Scientist: The target is a tetratricopeptide repeat protein from Streptomyces, possibly just one domain of it: MIHAKLGDLTAAEEHLHLALDIHGLDRKRTRAIVLADLGHVQLKRGNSETALATWREFLDCADGVQSVRINDGLTNIAARVTSMPDSRAAAELGERIAARA

The starting binder is a nanobody, numbered sequentially rather than by an antibody scheme: QVQLVESGGGLVQPGGSLRLSCAASGIDISTGWAGWYRQAPGKQRELVARSYTSGGTSYADSVKGRFTISRDNDKSTVYLQMNSLKPEDTAVYYCNIFGADVRRGRLYNSWGQGTQVTVSS

Predicted complex (target, then binder):
Amino acid sequence: MIHAKLGDLTAAEEHLHLALDIHGLDRKRTRAIVLADLGHVQLKRGNSETALATWREFLDCADGVQSVRINDGLTNIAARVTSMPDSRAAAELGERIAARA
Amino acid sequence: QVQLVESGGGLVQPGGSLRLSCAASGIDISTGWAGWYRQAPGKQRELVARSYTSGGTSYADSVKGRFTISRDNDKSTVYLQMNSLKPEDTAVYYCNIFGADVRRGRLYNSWGQGTQVTVSS
């Protein structure tokens, strides 16, 4: 894991939000990949509820899309949410991912 | 190749106990959820108990205080201890493992074939 300062994570989140503005509804796969990454940054910043909401949007955006990059996103998110018993949002997200498996 | 084999079901009187086992092969069960689901005839499959990678658990309201899920990662086995059984617990019980192999980019959502539990006088 690369050592990251709060400023580095802040800049990373800002860049990912800018990428979302560029990759709106016309590029579902690219948008979904950005959303997956954004959620991981938000989680690393300690904003777990925000991360879970971002990953919900990832799933909505990735619906019906098949790619290696989407599958990688799904597996990384699954690894996070399967460790979160005290979060109804995480459980709900995990159930949605499991249904796609 | 992932395989899940349930055992421990059977016929038991109300108030009795059973312990279900789910032996898993071909997967590291420490990397995901382990769960027990049940399905009575004519009903949809429902979650009974879940064990998380963090060691936490969750239960359906109808079984809280009576059922206990546990796992032994070294033996690759998931258990469901069922106490104070009621006729309403009659169902086929299924073991489920959902998790991720991050190195290979794979999701696992594996199910056993089920074991019948019948609670009747």

Where does it sit?

Colleague: On a mostly helical surface of the target between V68 and A101, including a loop at M84 and P85. All the structures and outcomes here are a model's predictions, plausible but never measured.

Scientist: The first mutant has W to H at position 33, in the binder's CDR1. The tryptophan rests on the target's T82, A91, G94 and E95. I only have budget for improvements. Does this qualify?

Colleague: It doesn't; predicted binding falls sharply. The model cannot place the binder reliably. Histidine is smaller and more polar, and probably cannot cover the shallow surface around the target's alanine and glycine.

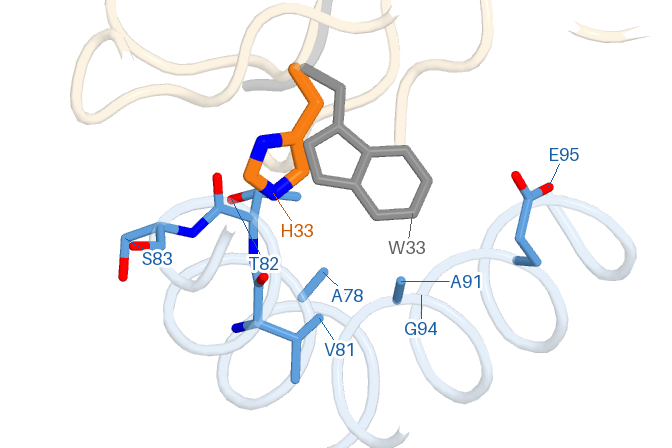
W to H at position 33, overlaid on the earlier pose near target T82, A91, G94 and E95, with the old side chain gray, the new one orange and target residues blue. Only one of the repeated predictions is pictured each time, with dashes for its possible hydrogen bonds; the discussion ignores those that don't recur across predictions.

Scientist: Take F to P at position 98 with L to W at position 107, both in CDR3. The phenylalanine contacts target A78, T82, G94, I97 and A98; the leucine, L74, T75, I97 and A101. Weaker or stronger?

Colleague: Much weaker, the model predicts, with no dependable pose. Proline could leave a gap and tryptophan could crowd its neighbours, but their effects can't be separated.

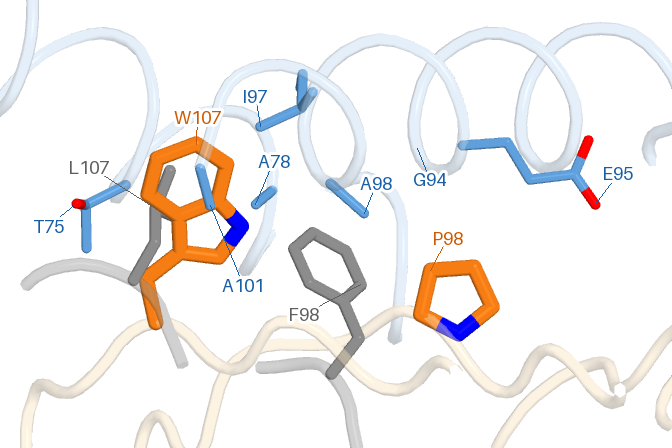
F to P at position 98 and L to W at position 107, near target T75, A78 and I97.

Scientist: What's the effect of A to N at position 100, where CDR3 lies against the target's T75?

Colleague: Strongly negative, as modelled. No convincing arrangement emerges. There may be too little room against the helix for a larger, polar side chain.

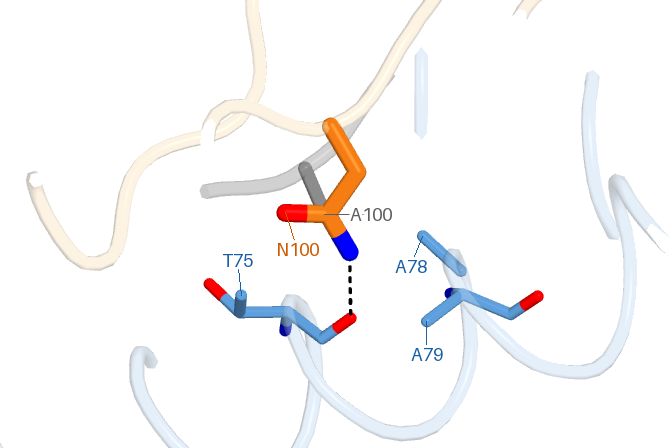
A to N at position 100, beside target T75, A78 and A79.

Scientist: Now G to S at position 105 with L to P at position 107. The glycine only grazes target D72 and T75, and the leucine covers L74, T75, I97 and A101. Is binding tightened or loosened?

Colleague: Tightened, by the look of the prediction, so this becomes the best design so far. S105 hydrogen-bonds to target D72 and, through its backbone, to T75. P107 keeps the leucine's contacts except T75. The binder also gains hydrogen bonds from Y37 to target E95 and from the R106 backbone to T75. Proline may stiffen the loop while serine anchors it, though this mutant cannot divide the credit.

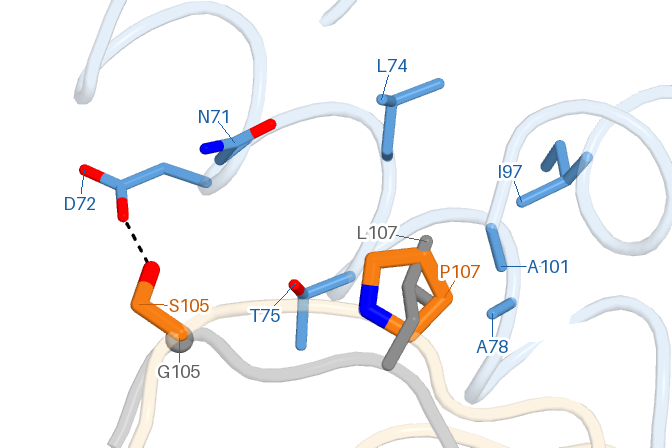
G to S at position 105 and L to P at position 107, near target D72, L74, T75 and I97.

Scientist: Building on that, give me a call on Y to D at position 52 with N to K at position 109. The CDR2 tyrosine lies along target T82 through P85, and the CDR3 asparagine touches A98 and hydrogen-bonds to its backbone. Keep or cut?

Colleague: Cut; computed binding is far worse. K109 preserves both interactions, but D52 hardly reaches T82 and M84, and the binder's S54 stops packing against target S83. I suspect the swap of a broad ring for a short, charged group, though neither edit appears alone.

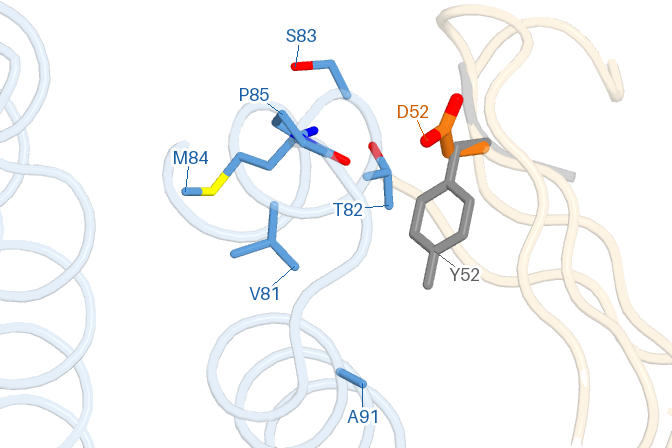
Y to D at position 52, beside target T82, S83, M84 and P85.

Scientist: Consider G to L at position 32 with S to Y at position 54. The CDR1 glycine brushes target T82; the CDR2 serine touches S83 and hydrogen-bonds to its backbone. Does that raise or lower binding?

Colleague: It lowers predicted binding greatly. L32 finds no lasting partner. Y54 keeps the hydrogen bond and spreads onto M84 and P85, while the binder's Y52 loses those two and T82. The tyrosines may compete for one surface, or the leucine may distort CDR1.

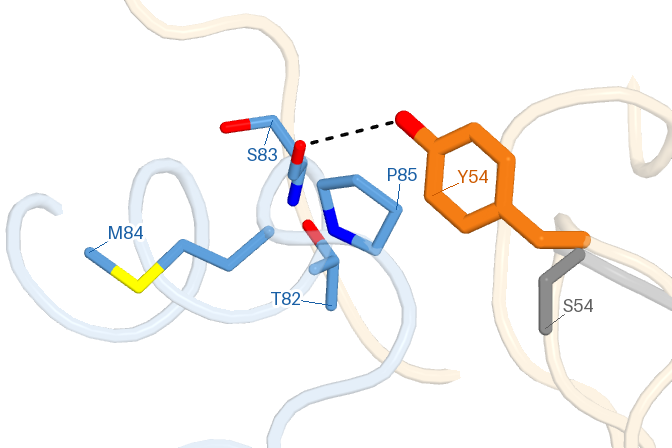
S to Y at position 54, with the old binder overlaid on the new pose, near target S83, M84 and P85.

Scientist: The binder's T53 forms two hydrogen bonds with the backbone of target T82. Does T to N at position 53 earn a place in my budget?

Colleague: No; expected binding drops steeply. N53 rests against S83 and makes neither bond. Threonine's short, branched shape probably holds both its hydroxyl and its backbone in the right place.

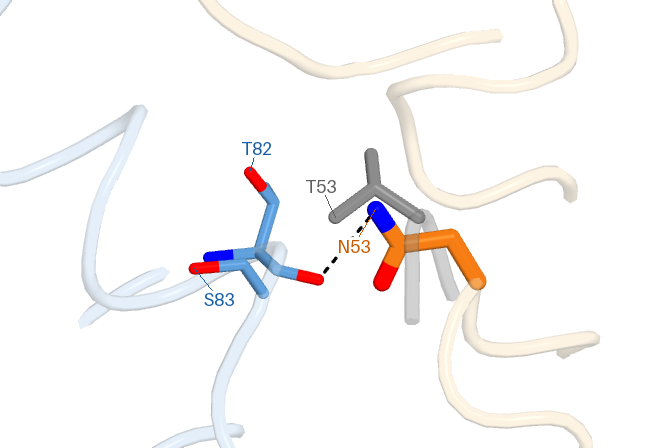
T to N at position 53, beside target T82 and S83.

Scientist: How about F to V at position 98 with P to R at position 107? The phenylalanine spans target A78, T82, G94, I97 and A98, and the proline meets L74, I97 and A101. Weaker or stronger?

Colleague: Far weaker, according to the model. V98 only skims T82 and A98. R107 hydrogen-bonds to N71 and T75 and lies on L74, T75 and A78, but leaves I97 and A101. The binder's Y52 also loses contacts. The new polar bonds probably cannot repay the lost hydrophobic packing, and either edit could be responsible.

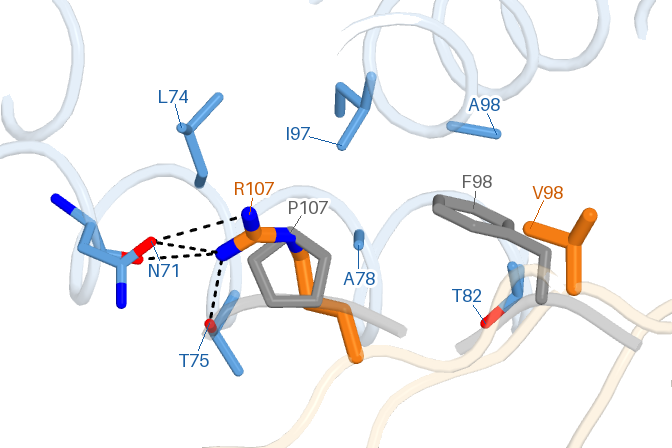
F to V at position 98 and P to R at position 107, near target N71, T75, T82 and I97.

Scientist: In CDR3, the R106 backbone hydrogen-bonds to target T75. What does R to I at position 106 do?

Colleague: Negative, and heavily so in the prediction. That bond disappears, as does the one from binder Y37 to target E95, and Y52 slips off T82 and M84. A hydrophobic side chain here may change how the loop sits.

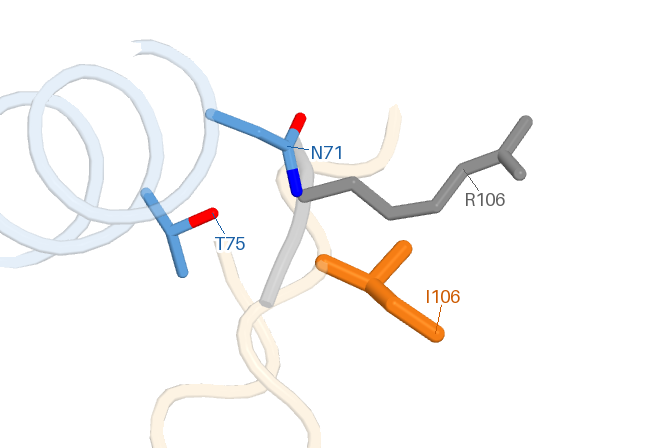
R to I at position 106, near target N71 and T75.

Scientist: Next is P to F at position 107 with N to F at position 109. The proline sits on target L74, I97 and A101; the asparagine bonds to the backbone of A98. Tightened or loosened?

Colleague: Loosened a great deal, as computed. F107 keeps the proline's contacts and adds T75. F109 still touches A98 but has no side-chain donor for the hydrogen bond, and binder Y52 loses T82, M84 and P85. The missing bond, the added bulk or the loss of proline's rigidity could each contribute.

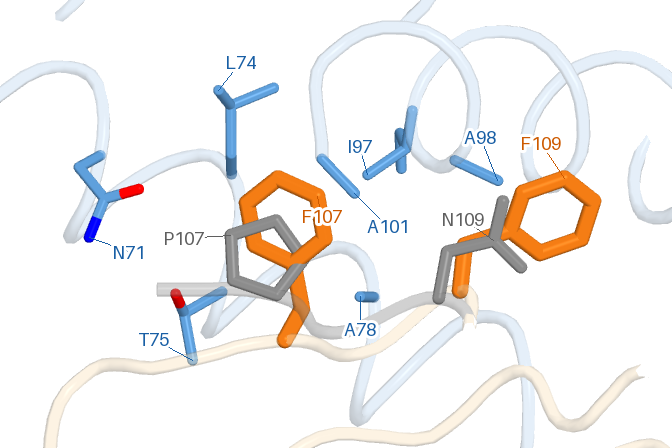
P to F at position 107 and N to F at position 109, near target L74, I97, A98 and A101.

Scientist: The CDR2 residue G56 makes only glancing contact with target P85. Keep or cut G to L at position 56?

Colleague: Cut; predicted binding is much poorer, and the binder's placement becomes uncertain. So faint a contact explains little, but the loop may need glycine's flexibility or small size.

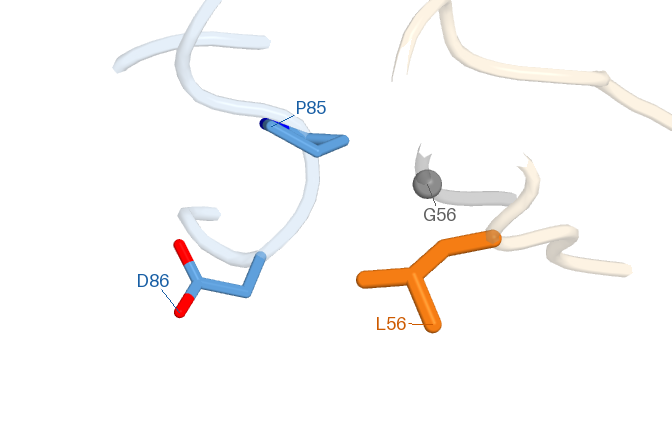
G to L at position 56, near target P85 and D86.

Scientist: Consider S to N at position 105. The serine hydrogen-bonds to target D72 and, by its backbone, to T75. Does that raise, lower or preserve binding?

Colleague: Raises it, the model predicts, making this the best design so far. N105 still bonds to D72 and now packs against both N71 and D72. The longer amide likely fits this polar patch more closely. That seems to outweigh losing its bond to T75, the bond from binder Y37 to target E95, and binder A100's contact with target A78.

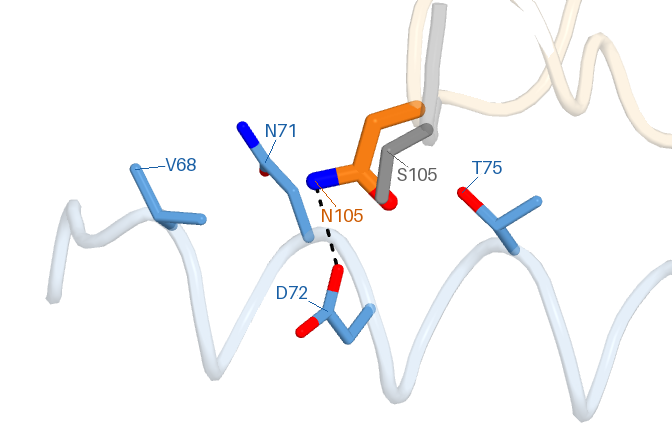
S to N at position 105, near target N71, D72 and T75.

Scientist: With N105 carried forward, does G to Y at position 99 qualify for my budget? This CDR3 glycine just grazes target A78 and T82.

Colleague: It doesn't; modelled binding goes far down. The tyrosine makes no consistent target contact, and binder Y52 loses T82, M84 and P85. The ring may reshape CDR3 and shift the whole binder.

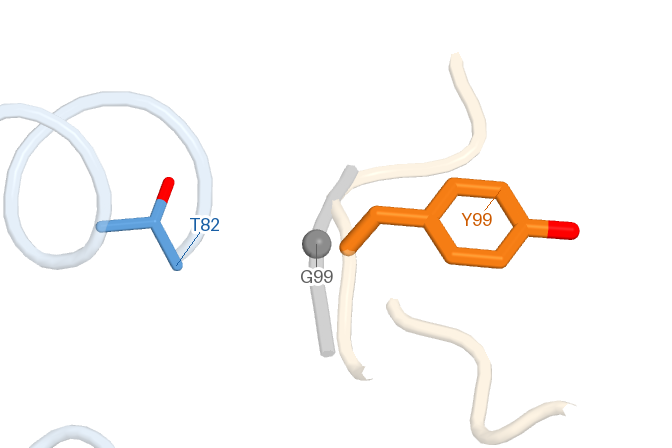
G to Y at position 99, near target T82.

Scientist: Would R to L at position 106, whose backbone bonds to target T75, bind weaker or stronger?

Colleague: Much weaker, in the prediction. The bond survives, yet binder W33 loses target E95 and Y52 loses T82 and M84. Since isoleucine and leucine both fare badly, that bond cannot be the whole story. Arginine's charge or polarity may matter, though the contacts don't show how.

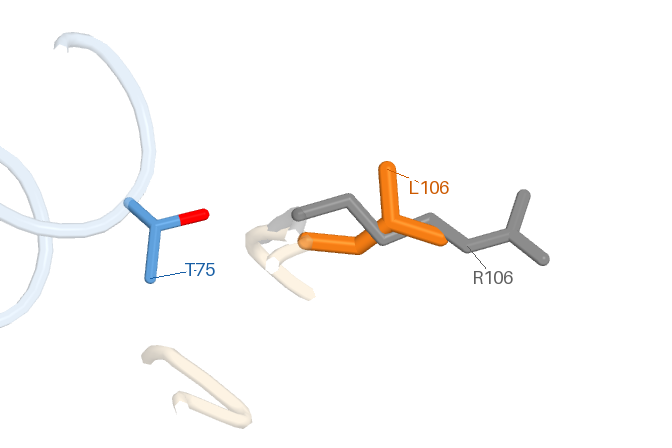
R to L at position 106, beside target T75.

Scientist: What's the effect of F to Y at position 98, where the ring meets target A78, T82, G94, I97 and A98?

Colleague: Severely negative, as predicted, leaving no trustworthy pose. Only a hydroxyl is added, which suggests a snug, largely nonpolar pocket with no room or partner for it.

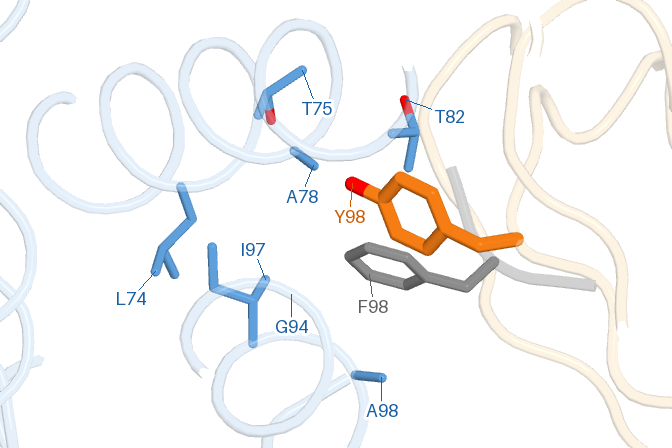
F to Y at position 98, overlaid on the earlier pose among target A78, T82, G94, I97 and A98.

Scientist: With P to L at position 107, restoring the starting residue, is binding tightened or loosened? The proline now touches target L74 and I97.

Colleague: Greatly loosened, the model indicates. Leucine keeps both contacts and adds T75 and A101, but binder W33 loses target E95 and Y52 loses T82 and M84. This isolates proline's value, at least alongside N105. It probably helps by constraining the loop, since leucine touches more of the target and still fares worse.

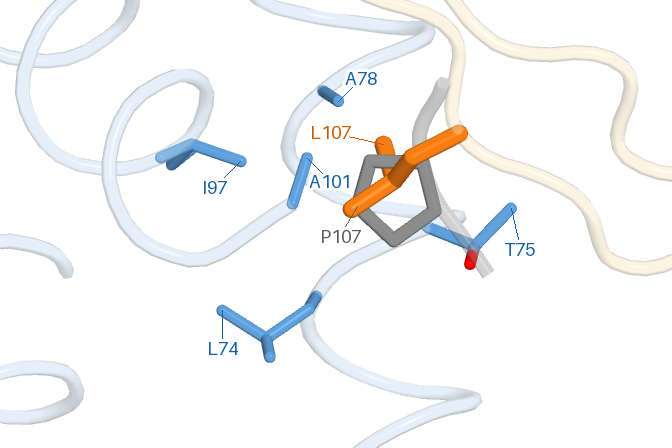
P to L at position 107, near target L74, T75, I97 and A101.

Scientist: Which design is best overall?

Colleague: The one with G to N at position 105 and L to P at position 107, predicted to bind far better than the start, with a confidently modelled interface: QVQLVESGGGLVQPGGSLRLSCAASGIDISTGWAGWYRQAPGKQRELVARSYTSGGTSYADSVKGRFTISRDNDKSTVYLQMNSLKPEDTAVYYCNIFGADVRRNRPYNSWGQGTQVTVSS

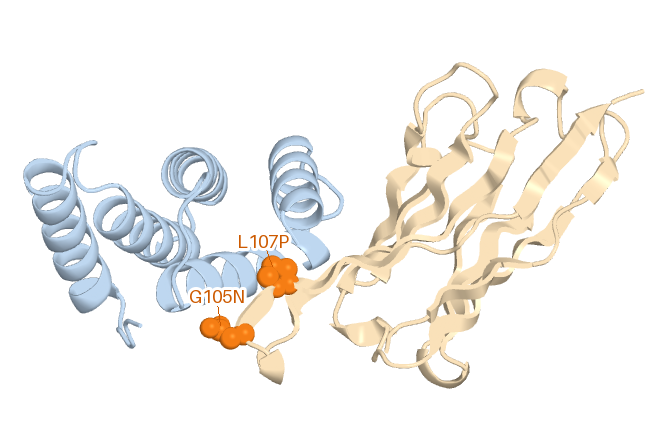
The whole final complex, with the target pale blue, the binder pale orange and the side chains that differ from the start as orange spheres.

Scientist: So what does this target want from a binder?

Colleague: The predictions favor aromatic cover from the binder's W33 and F98 on the target's helices, and probably Y52 on the loop at M84 and P85. Around these, the binder's T53, S54 and N109 hydrogen-bond to the target's backbone, and R50 forms a salt bridge with target E95, though only T53 is tested alone. CDR3 does best with a small alanine at 100, an amide at 105 facing target D72, arginine at 106 and a rigid proline at 107.

The predictions argue against bulk at the binder's G56 and G99, a hydroxyl on F98, and aliphatic side chains at 106. Extra contacts at an edited position also deserve caution, because they often come with lost packing elsewhere, especially at the binder's Y52.